The target is single-stranded DNA-binding protein from Pasteurellaceae, possibly just one domain of it: MSNQNINQYLLKVQVFATSRIDERSGVSQKTGKDWFIRTQEAYIDLGGQFPVMVKIPLQKDQIPYGPGNYYVQSG

The starting binder is a nanobody (VHH) of 123 residues: QVQLQESGGGLVQAGGSLRLSCTTSGLTDSLLALSWFRQAPGEEREFVGAIAWIGGRADYADSVKGRFTISRDNAKNTFYLQMNSLKTEDTAVYYCAAIVLDPRGGRRIFEYWGQGTQVTVSS

Here is the predicted structure of the unmutated complex.
């Protein structure tokens, strides 16, 4: 018997061409070390009333994810 | 290897409270969100709520909003579902799921599920 109920929704992440990319950096006053945080906005549809905004972690020199829809890989 | 395990389920009277845990392993910087779902016998699996990994913003199904709260222990890879003012309609197997973006640049996301924990609310 197959479980059909899980397959009735399409979990997706959407990245927009205008998605915000946040970069923050500084020097820790406690340790004196440089720190760097870079994230890219995306939206995930989890079956609730509204998509949830999530932040994709980016490496310092990483090319951001391209705009478009990202889907669950069927196994 | 991503693995999820729910715990904390049990029998509770209506109006009571229960806290579920989702213990994770193998999750690193690629996690986008942790979600809770539930399924009662003979029914479709239902979204309960989710919390974003970065920023910690949570969202909930209307049926549980104001009663359930998702939180995260930053010192451990453990997420919680605090369930208050429980109703018999909340009786279900509760699952946690991790939503992970494919780090190799494909247009894919991965969904990993726990085995579930039973919550039974008696009147």
């Amino acid at each position: 018997m197959s479980n059909q109920n899980i397959n009735q929704y399409l979990l997706k992440v959407q990245v927009f061409a205008t998605s915000r990319i946040d970069e923050r950096s500084g020097v820790s006053q406690k340790t004196g070390k440089d720190w760097f945080i870079r994230t890219q906005e995306a939206y995930i549809d989890l079956g609730g009333q509204f998509p949830v905004m999530v932040k994709i972690p980016l490496q310092k020199d990483q090319i951001p994810y391209g705009p478009g829809n990202y889907y669950v890989q069927s196994g | 290897q991503v693995q999820l395990q729910e715990s904390g389920g049990g029998l509770v009277q209506a109006g009571g409270s229960l806290r579920l845990s989702c213990t994770t392993s193998g999750l690193t910087d690629s996690l986008l969100a942790l979600s809770w779902f539930r399924q009662a016998p003979g029914e479709e699996r239902e979204f309960v709520g989710a919390i974003a990994w970065i920023g910690g913003r949570a969202d909930y199904a209307d049926s549980v909003k104001g009663r359930f709260t998702i939180s995260r222990d930053n010192a451990k890879n453990t997420f919680y579902l605090q369930m208050n003012s429980l109703k018999t309609e909340d009786t279900a197997v509760y699952y946690c799921a991790a939503i992970v973006l494919d780090p190799r640049g494909g247009r894919r996301i991965f969904e990993y599920w726990g085995q579930g924990t039973q919550v039974t609310v008696s009147s």

The site combines strands and loops of the target. The strands contribute V13, T39, I44, the stretch from V52 to P57, Y70 and Y71. The loops add L11, L46 to Q49, Q59, Q62, Y65 and V72 to G75. Numbering is sequential along each chain shown and follows no antibody scheme.

All structures and binding effects described here are computed predictions, not laboratory measurements. Each mutant is made from the best design so far, called the template, and compared with it.

The first mutant carries I99V in the binder's CDR3. The starting design has no reliable placement on the target, so the partners of I99 are unknown. Introducing I99V is predicted to keep affinity about the same. Removing a methyl group leaves the placement unresolved, and the template is unchanged.

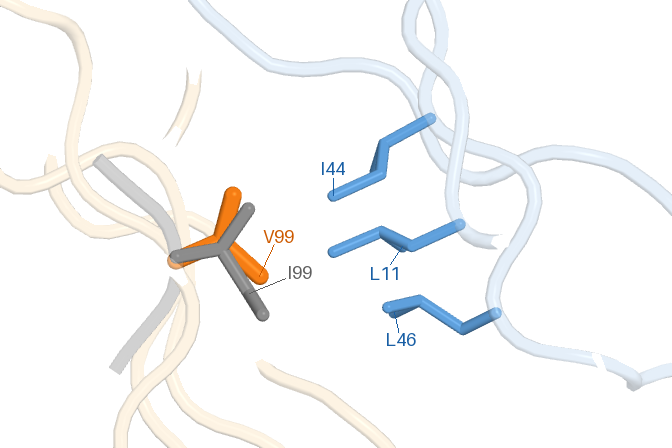
Binder replacement I99V near target L11, I44 and L46, with the old side chain in gray, the new one in orange and target residues in blue. The close-ups each come from a single predicted structure, whose polar contacts are dashed; the text counts only contacts that most of the models share.

The next mutant combines I54F in CDR2 with I99K in CDR3, where neither isoleucine has known contacts. Versus the template, this variant is predicted to be the weaker binder. It also lacks a dependable pose, so contacts cannot show whether the larger ring, the new charge or both are responsible. Neither replacement is kept.

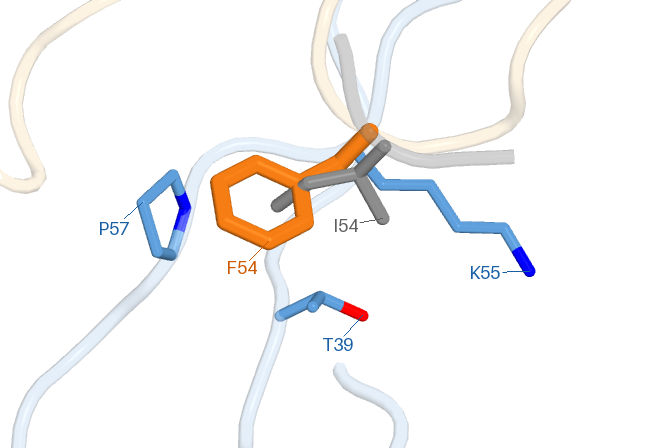
Binder replacement I54F with target T39, K55 and P57.

S35H replaces a small CDR1 residue whose partners are likewise unknown. It would seem from the prediction that S35H leaves affinity about where it was. The histidine does not settle the binder into a definite position, and the starting design remains the template.

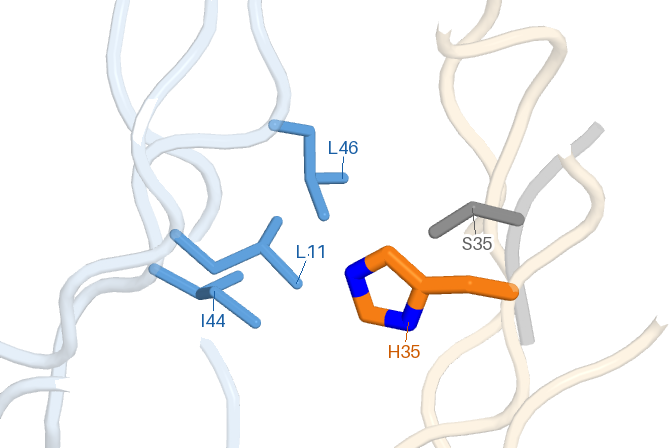
Binder replacement S35H with target L11, I44 and L46.

S30N in CDR1 and P103Y in CDR3 come together, again with no contacts assignable to the old residues. When you put both into the binder, predicted affinity rises. A pose now emerges in which binder Y103 hydrogen-bonds to the backbone of target P57, while binder N30 makes no consistent contact. Removing the proline may let CDR3 take a shape that suits the site, but neither replacement is tested alone, so the credit belongs to the pair. This mutant becomes the template.

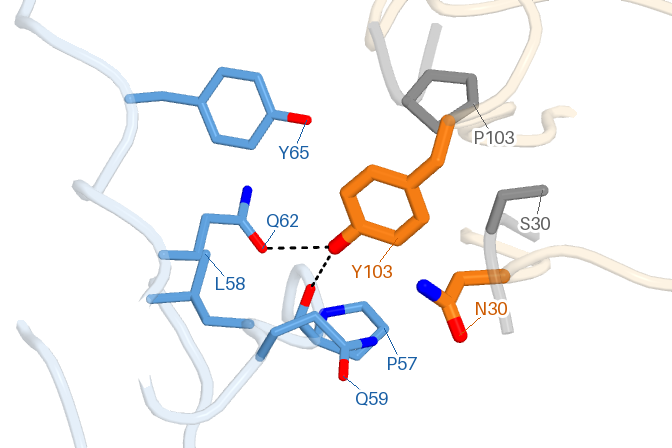
Binder replacements P103Y and S30N with target P57, L58, Q59, Q62 and Y65.

I109F changes a CDR3 residue that rests against target V13, Y70 and V72 and forms a backbone-to-backbone hydrogen bond with target Q73. The takeaway for I109F is that predicted binding improves greatly. The phenylalanine keeps all these contacts and also reaches target I56 and Y65. Its broad ring probably fills this hydrophobic, partly aromatic pocket more completely than isoleucine can.

The surrounding loop adjusts too. Binder L101 moves from target Y65 to P57, binder Y103 settles against target Q59, and binder R107 gains a backbone hydrogen bond to target Y65. I109F is carried forward into the template.

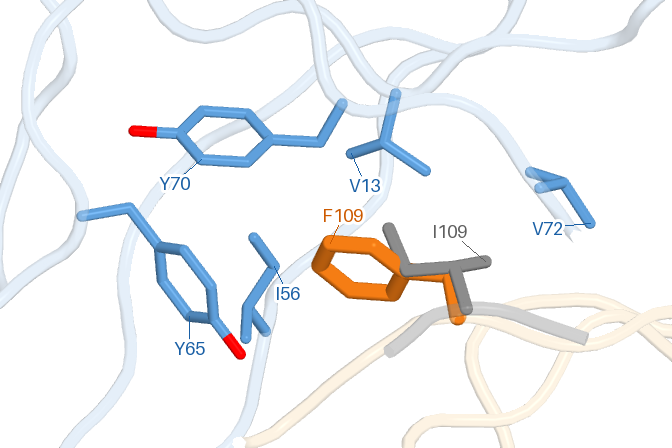
Binder replacement I109F with target V13, I56, Y65, Y70 and V72.

R57N and R107G remove two binder arginines. R57 in CDR2 only grazes target M53, while R107 in CDR3 lies against target Q62 and has the backbone bond to Y65. Together the replacements have a roughly neutral influence on modelled binding. N57 still grazes M53, and G107 gives up the Q62 packing but keeps the hydrogen bond, which needs no side chain. Neither arginine side chain appears essential, and the template stays as it is.

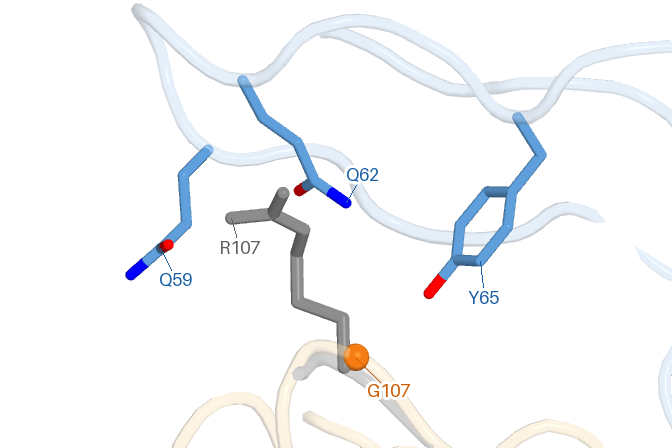
Binder replacement R107G with target Q59, Q62 and Y65.

R108K and E111L both fall in CDR3. Binder R108 brushes target Q73, and binder E111 packs against target V72 while its backbone pairs with those of Q73 and G75. Introducing the two replacements keeps predicted affinity near that of the template. K108 brushes Q73 as before, and L111 packs against target L11 instead of V72, with the backbone bonds intact. Those preserved bonds may explain why so little changes. The pair is not adopted.

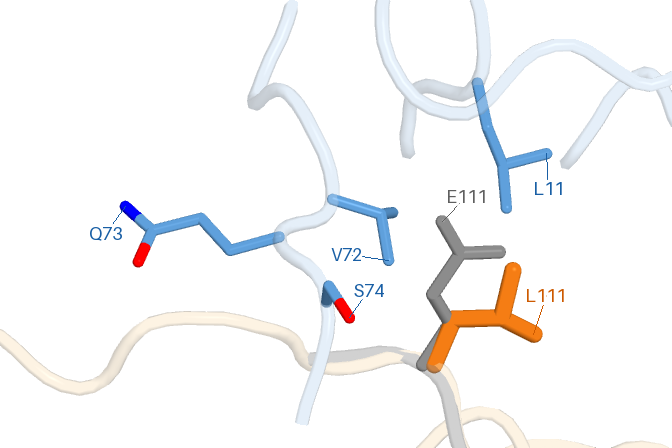
Binder replacement E111L with target L11, V72, Q73 and S74.

E111L is then made alone, replacing the glutamate that touches target V72 and bonds through its backbone to Q73 and G75. Versus the template, the E111L variant is expected to be about as good a binder. The leucine again trades V72 for target L11 and preserves the backbone pairing. Since an acidic and a hydrophobic side chain fare alike, the main chain probably matters most here. The template retains E111.

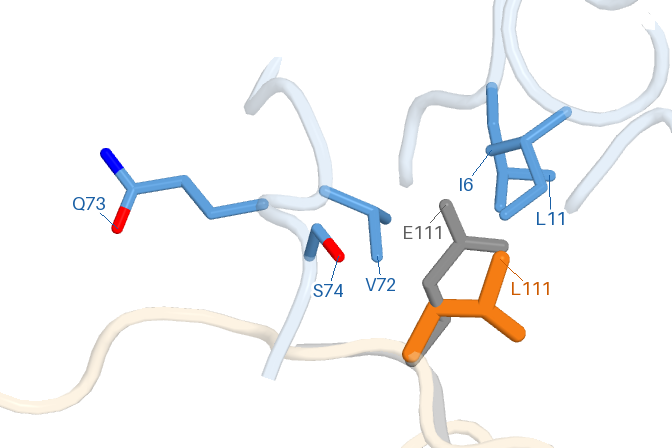
Binder replacement E111L with target I6, L11, V72, Q73 and S74.

Another mutant joins R108K with F109L. Binder R108 has only a glancing contact with target Q73, whereas F109 sits among target V13, I56, Y65, Y70 and V72. It would seem that the pair leaves computed affinity far lower. K108 has no lasting contact, and L109 loses I56 and Y65, although its backbone bond to Q73 survives. Packing also disappears between binder L101, Y103 and R107 and target P57, Q59 and Q62, respectively. Loss of the ring is a plausible cause, but this mutant alone cannot separate the two replacements. Both are dropped.

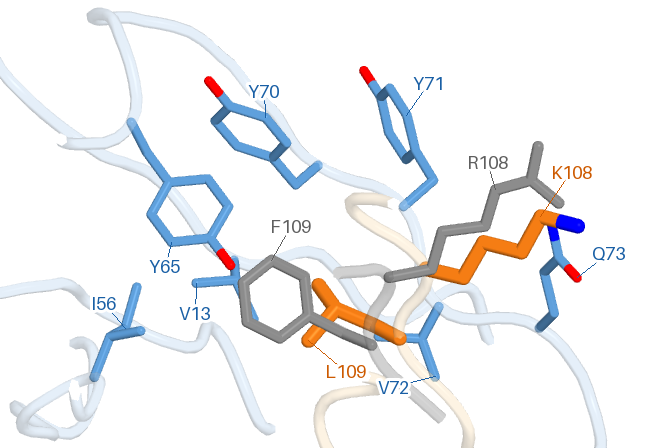
Binder replacements F109L and R108K with target V13, I56, Y65, Y70, V72 and Q73.

G55D adds an acidic side chain to a CDR2 glycine that has no stable contact with the target. When you put G55D into the binder, predicted affinity falls. The aspartate just reaches target M53, while binder A52 loses its packing against target V54, and binder I54 loses target T39 and P57. Glycine may allow a turn or a close approach that holds these neighbours in place, so a residue can matter without touching the target. G55 stays.

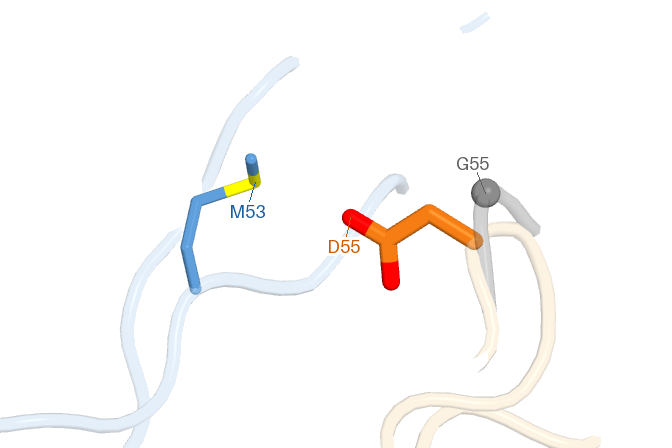
Binder replacement G55D with target M53.

Y103L replaces the CDR3 tyrosine that hydrogen-bonds to the backbone of target P57 and leans on Q59. The takeaway for Y103L is that modelled binding holds about steady. The leucine makes no persistent target contact, which suggests that the tyrosine's contacts contribute little. The earlier gain from S30N and P103Y may therefore owe more to losing the proline, or to position 30. The template is unchanged.

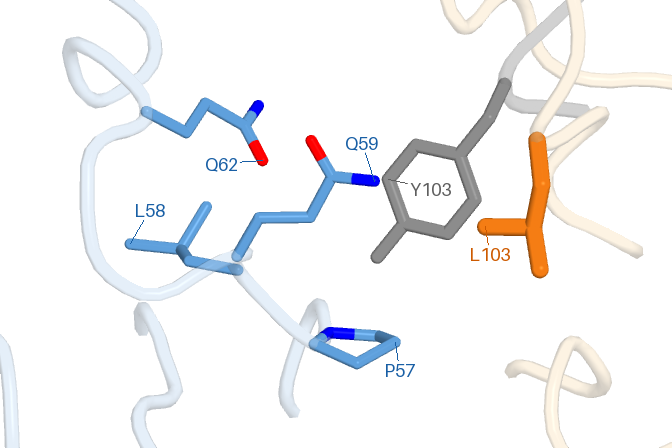
Binder replacement Y103L with target P57, L58, Q59 and Q62.

F109L is next made by itself, at the binder residue that contacts target V13, I56, Y65, Y70 and V72. This replacement is predicted to strongly disfavor binding. Leucine keeps V13, Y70, V72 and the backbone bond to Q73 but misses I56 and Y65, and binder R107 loses its backbone bond to target Y65. F109L is thus enough for a large predicted loss without R108K. Leucine and isoleucine touch the same reduced set of residues, which suggests that the pocket needs the ring's reach as well as its hydrophobicity. F109 stays.

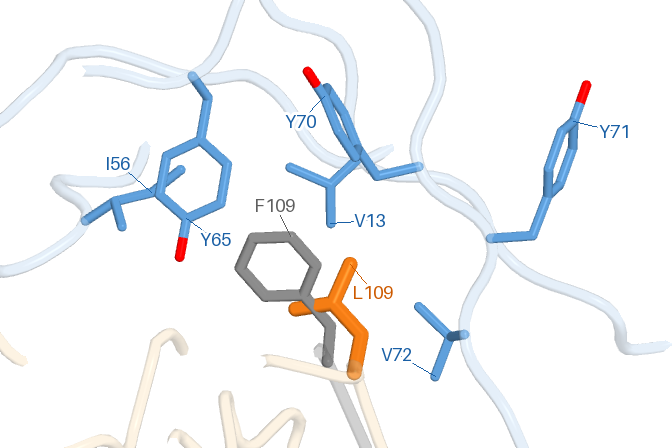
Binder replacement F109L with target V13, I56, Y65, Y70, Y71 and V72.

N30Q in CDR1 is paired with R108Q in CDR3. In the current template, binder N30 lightly touches target P57, and R108 does the same with target Q73. Introducing both glutamines keeps computed affinity roughly level. Q30 has no regular partner and Q108 still skims Q73, so both side chains seem peripheral. Neither replacement is carried forward.

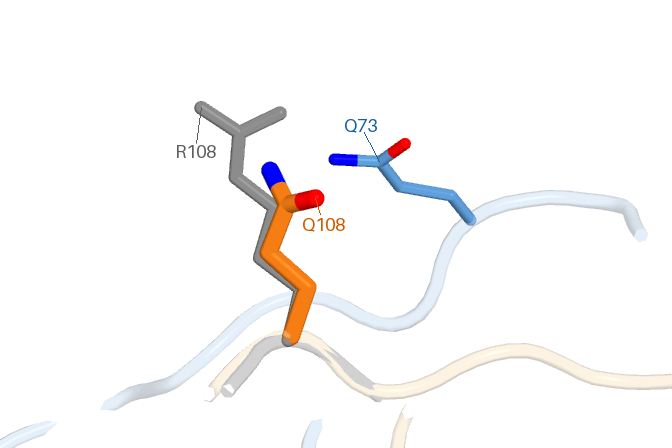
Binder replacement R108Q with target Q73.

D59E lengthens an acidic CDR2 side chain that lies against target V52. Versus the template, the D59E variant is predicted to bind about equally well. The glutamate keeps the V52 contact, while binder I54 loses its contact with target T39. There appears to be room for the extra methylene but no benefit from it, and the template keeps D59.

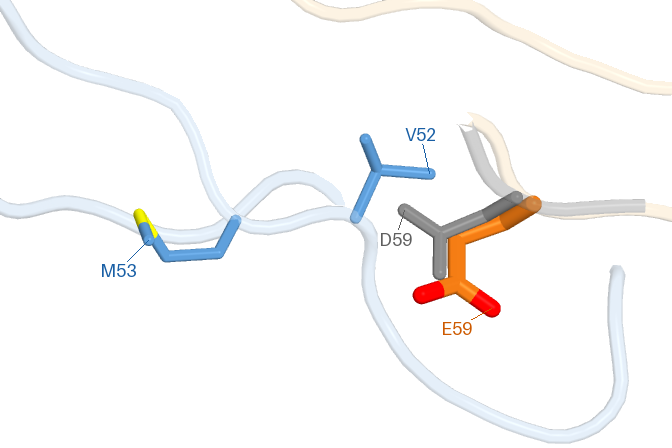
Binder replacement D59E with target V52 and M53.

Y103Q puts a flexible amide in place of the binder ring that meets target Q59 and bonds to the P57 backbone. It would seem that Y103Q leaves predicted affinity about where it was. The glutamine exchanges those contacts for a hydrogen bond to Q59, consistent with a tolerant position at the edge of the interface. The template does not change.

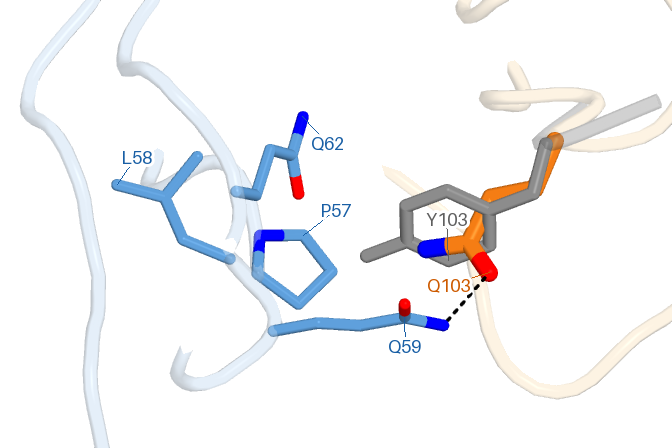
Binder replacement Y103Q with target P57, L58, Q59 and Q62.

D59N and Y103D remove a negative charge from CDR2 and add one to CDR3. Binder D59 touches target V52, and binder Y103 engages target P57 and Q59. When you put both into the binder, expected affinity more or less holds. N59 stays against V52, D103 makes only faint contact with Q59, and binder I54 again loses target T39. Charge seems to matter little at either position, although opposing effects could cancel. Neither replacement is kept.

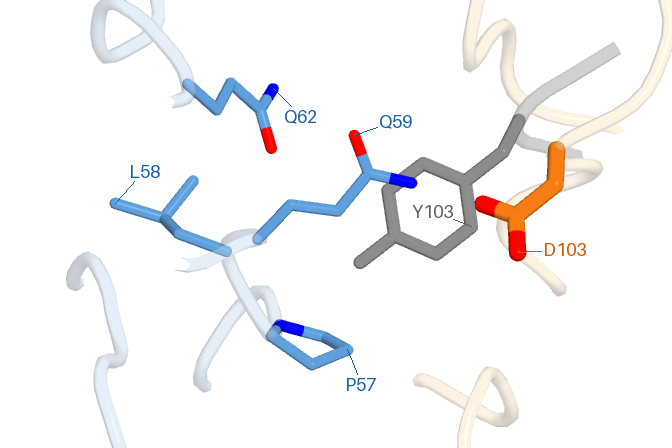
Binder replacement Y103D with target P57, L58, Q59 and Q62.

The best design overall carries S30N, P103Y and I109F. It is predicted to bind far better than the starting nanobody, with moderate confidence in the modelled interface. Its sequence is: QVQLQESGGGLVQAGGSLRLSCTTSGLTDNLLALSWFRQAPGEEREFVGAIAWIGGRADYADSVKGRFTISRDNAKNTFYLQMNSLKTEDTAVYYCAAIVLDYRGGRRFFEYWGQGTQVTVSS

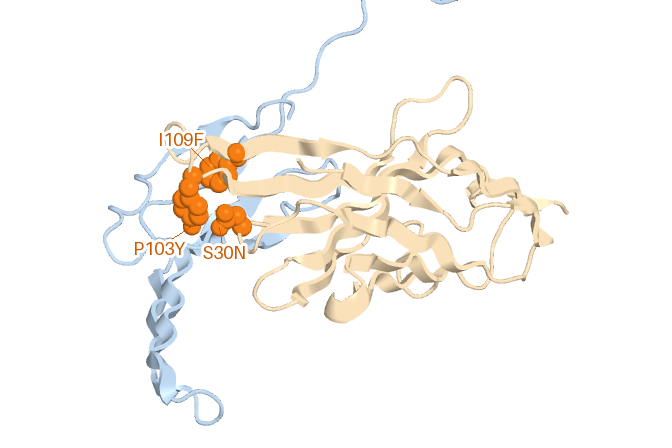
The whole final complex, with the target in pale blue, the binder in pale orange and the side chains that differ from the start as orange spheres.

Against this target, the predictions most clearly favor an aromatic ring at binder position 109, where phenylalanine spans target V13, I56, Y65, Y70 and V72. Around it, CDR3 makes backbone hydrogen bonds from positions 107, 109 and 111 to target Y65, Q73 and G75, and binder F110 and Y112 lie against the end of the target chain.

Mostly hydrophobic packing completes the modelled interface. Binder L32 meets target V54 and I56, and the framework residues F37 and F47 cover target L46. Binder A50, A52 and I54 follow the target strand from V52 to P57, binder I99 meets target L11 and I44, and binder L101 meets target P57. Most of these positions are never varied, so their importance is inferred from the pose.

The predictions tolerate the alternatives tried at binder positions 57, 59, 107, 108 and 111, as well as glutamine for N30 and leucine, glutamine or aspartate for Y103. They favor keeping glycine at 55 and avoiding leucine or isoleucine at 109, the original combination of S30 and P103, and, at least in the starting design, I54F together with I99K.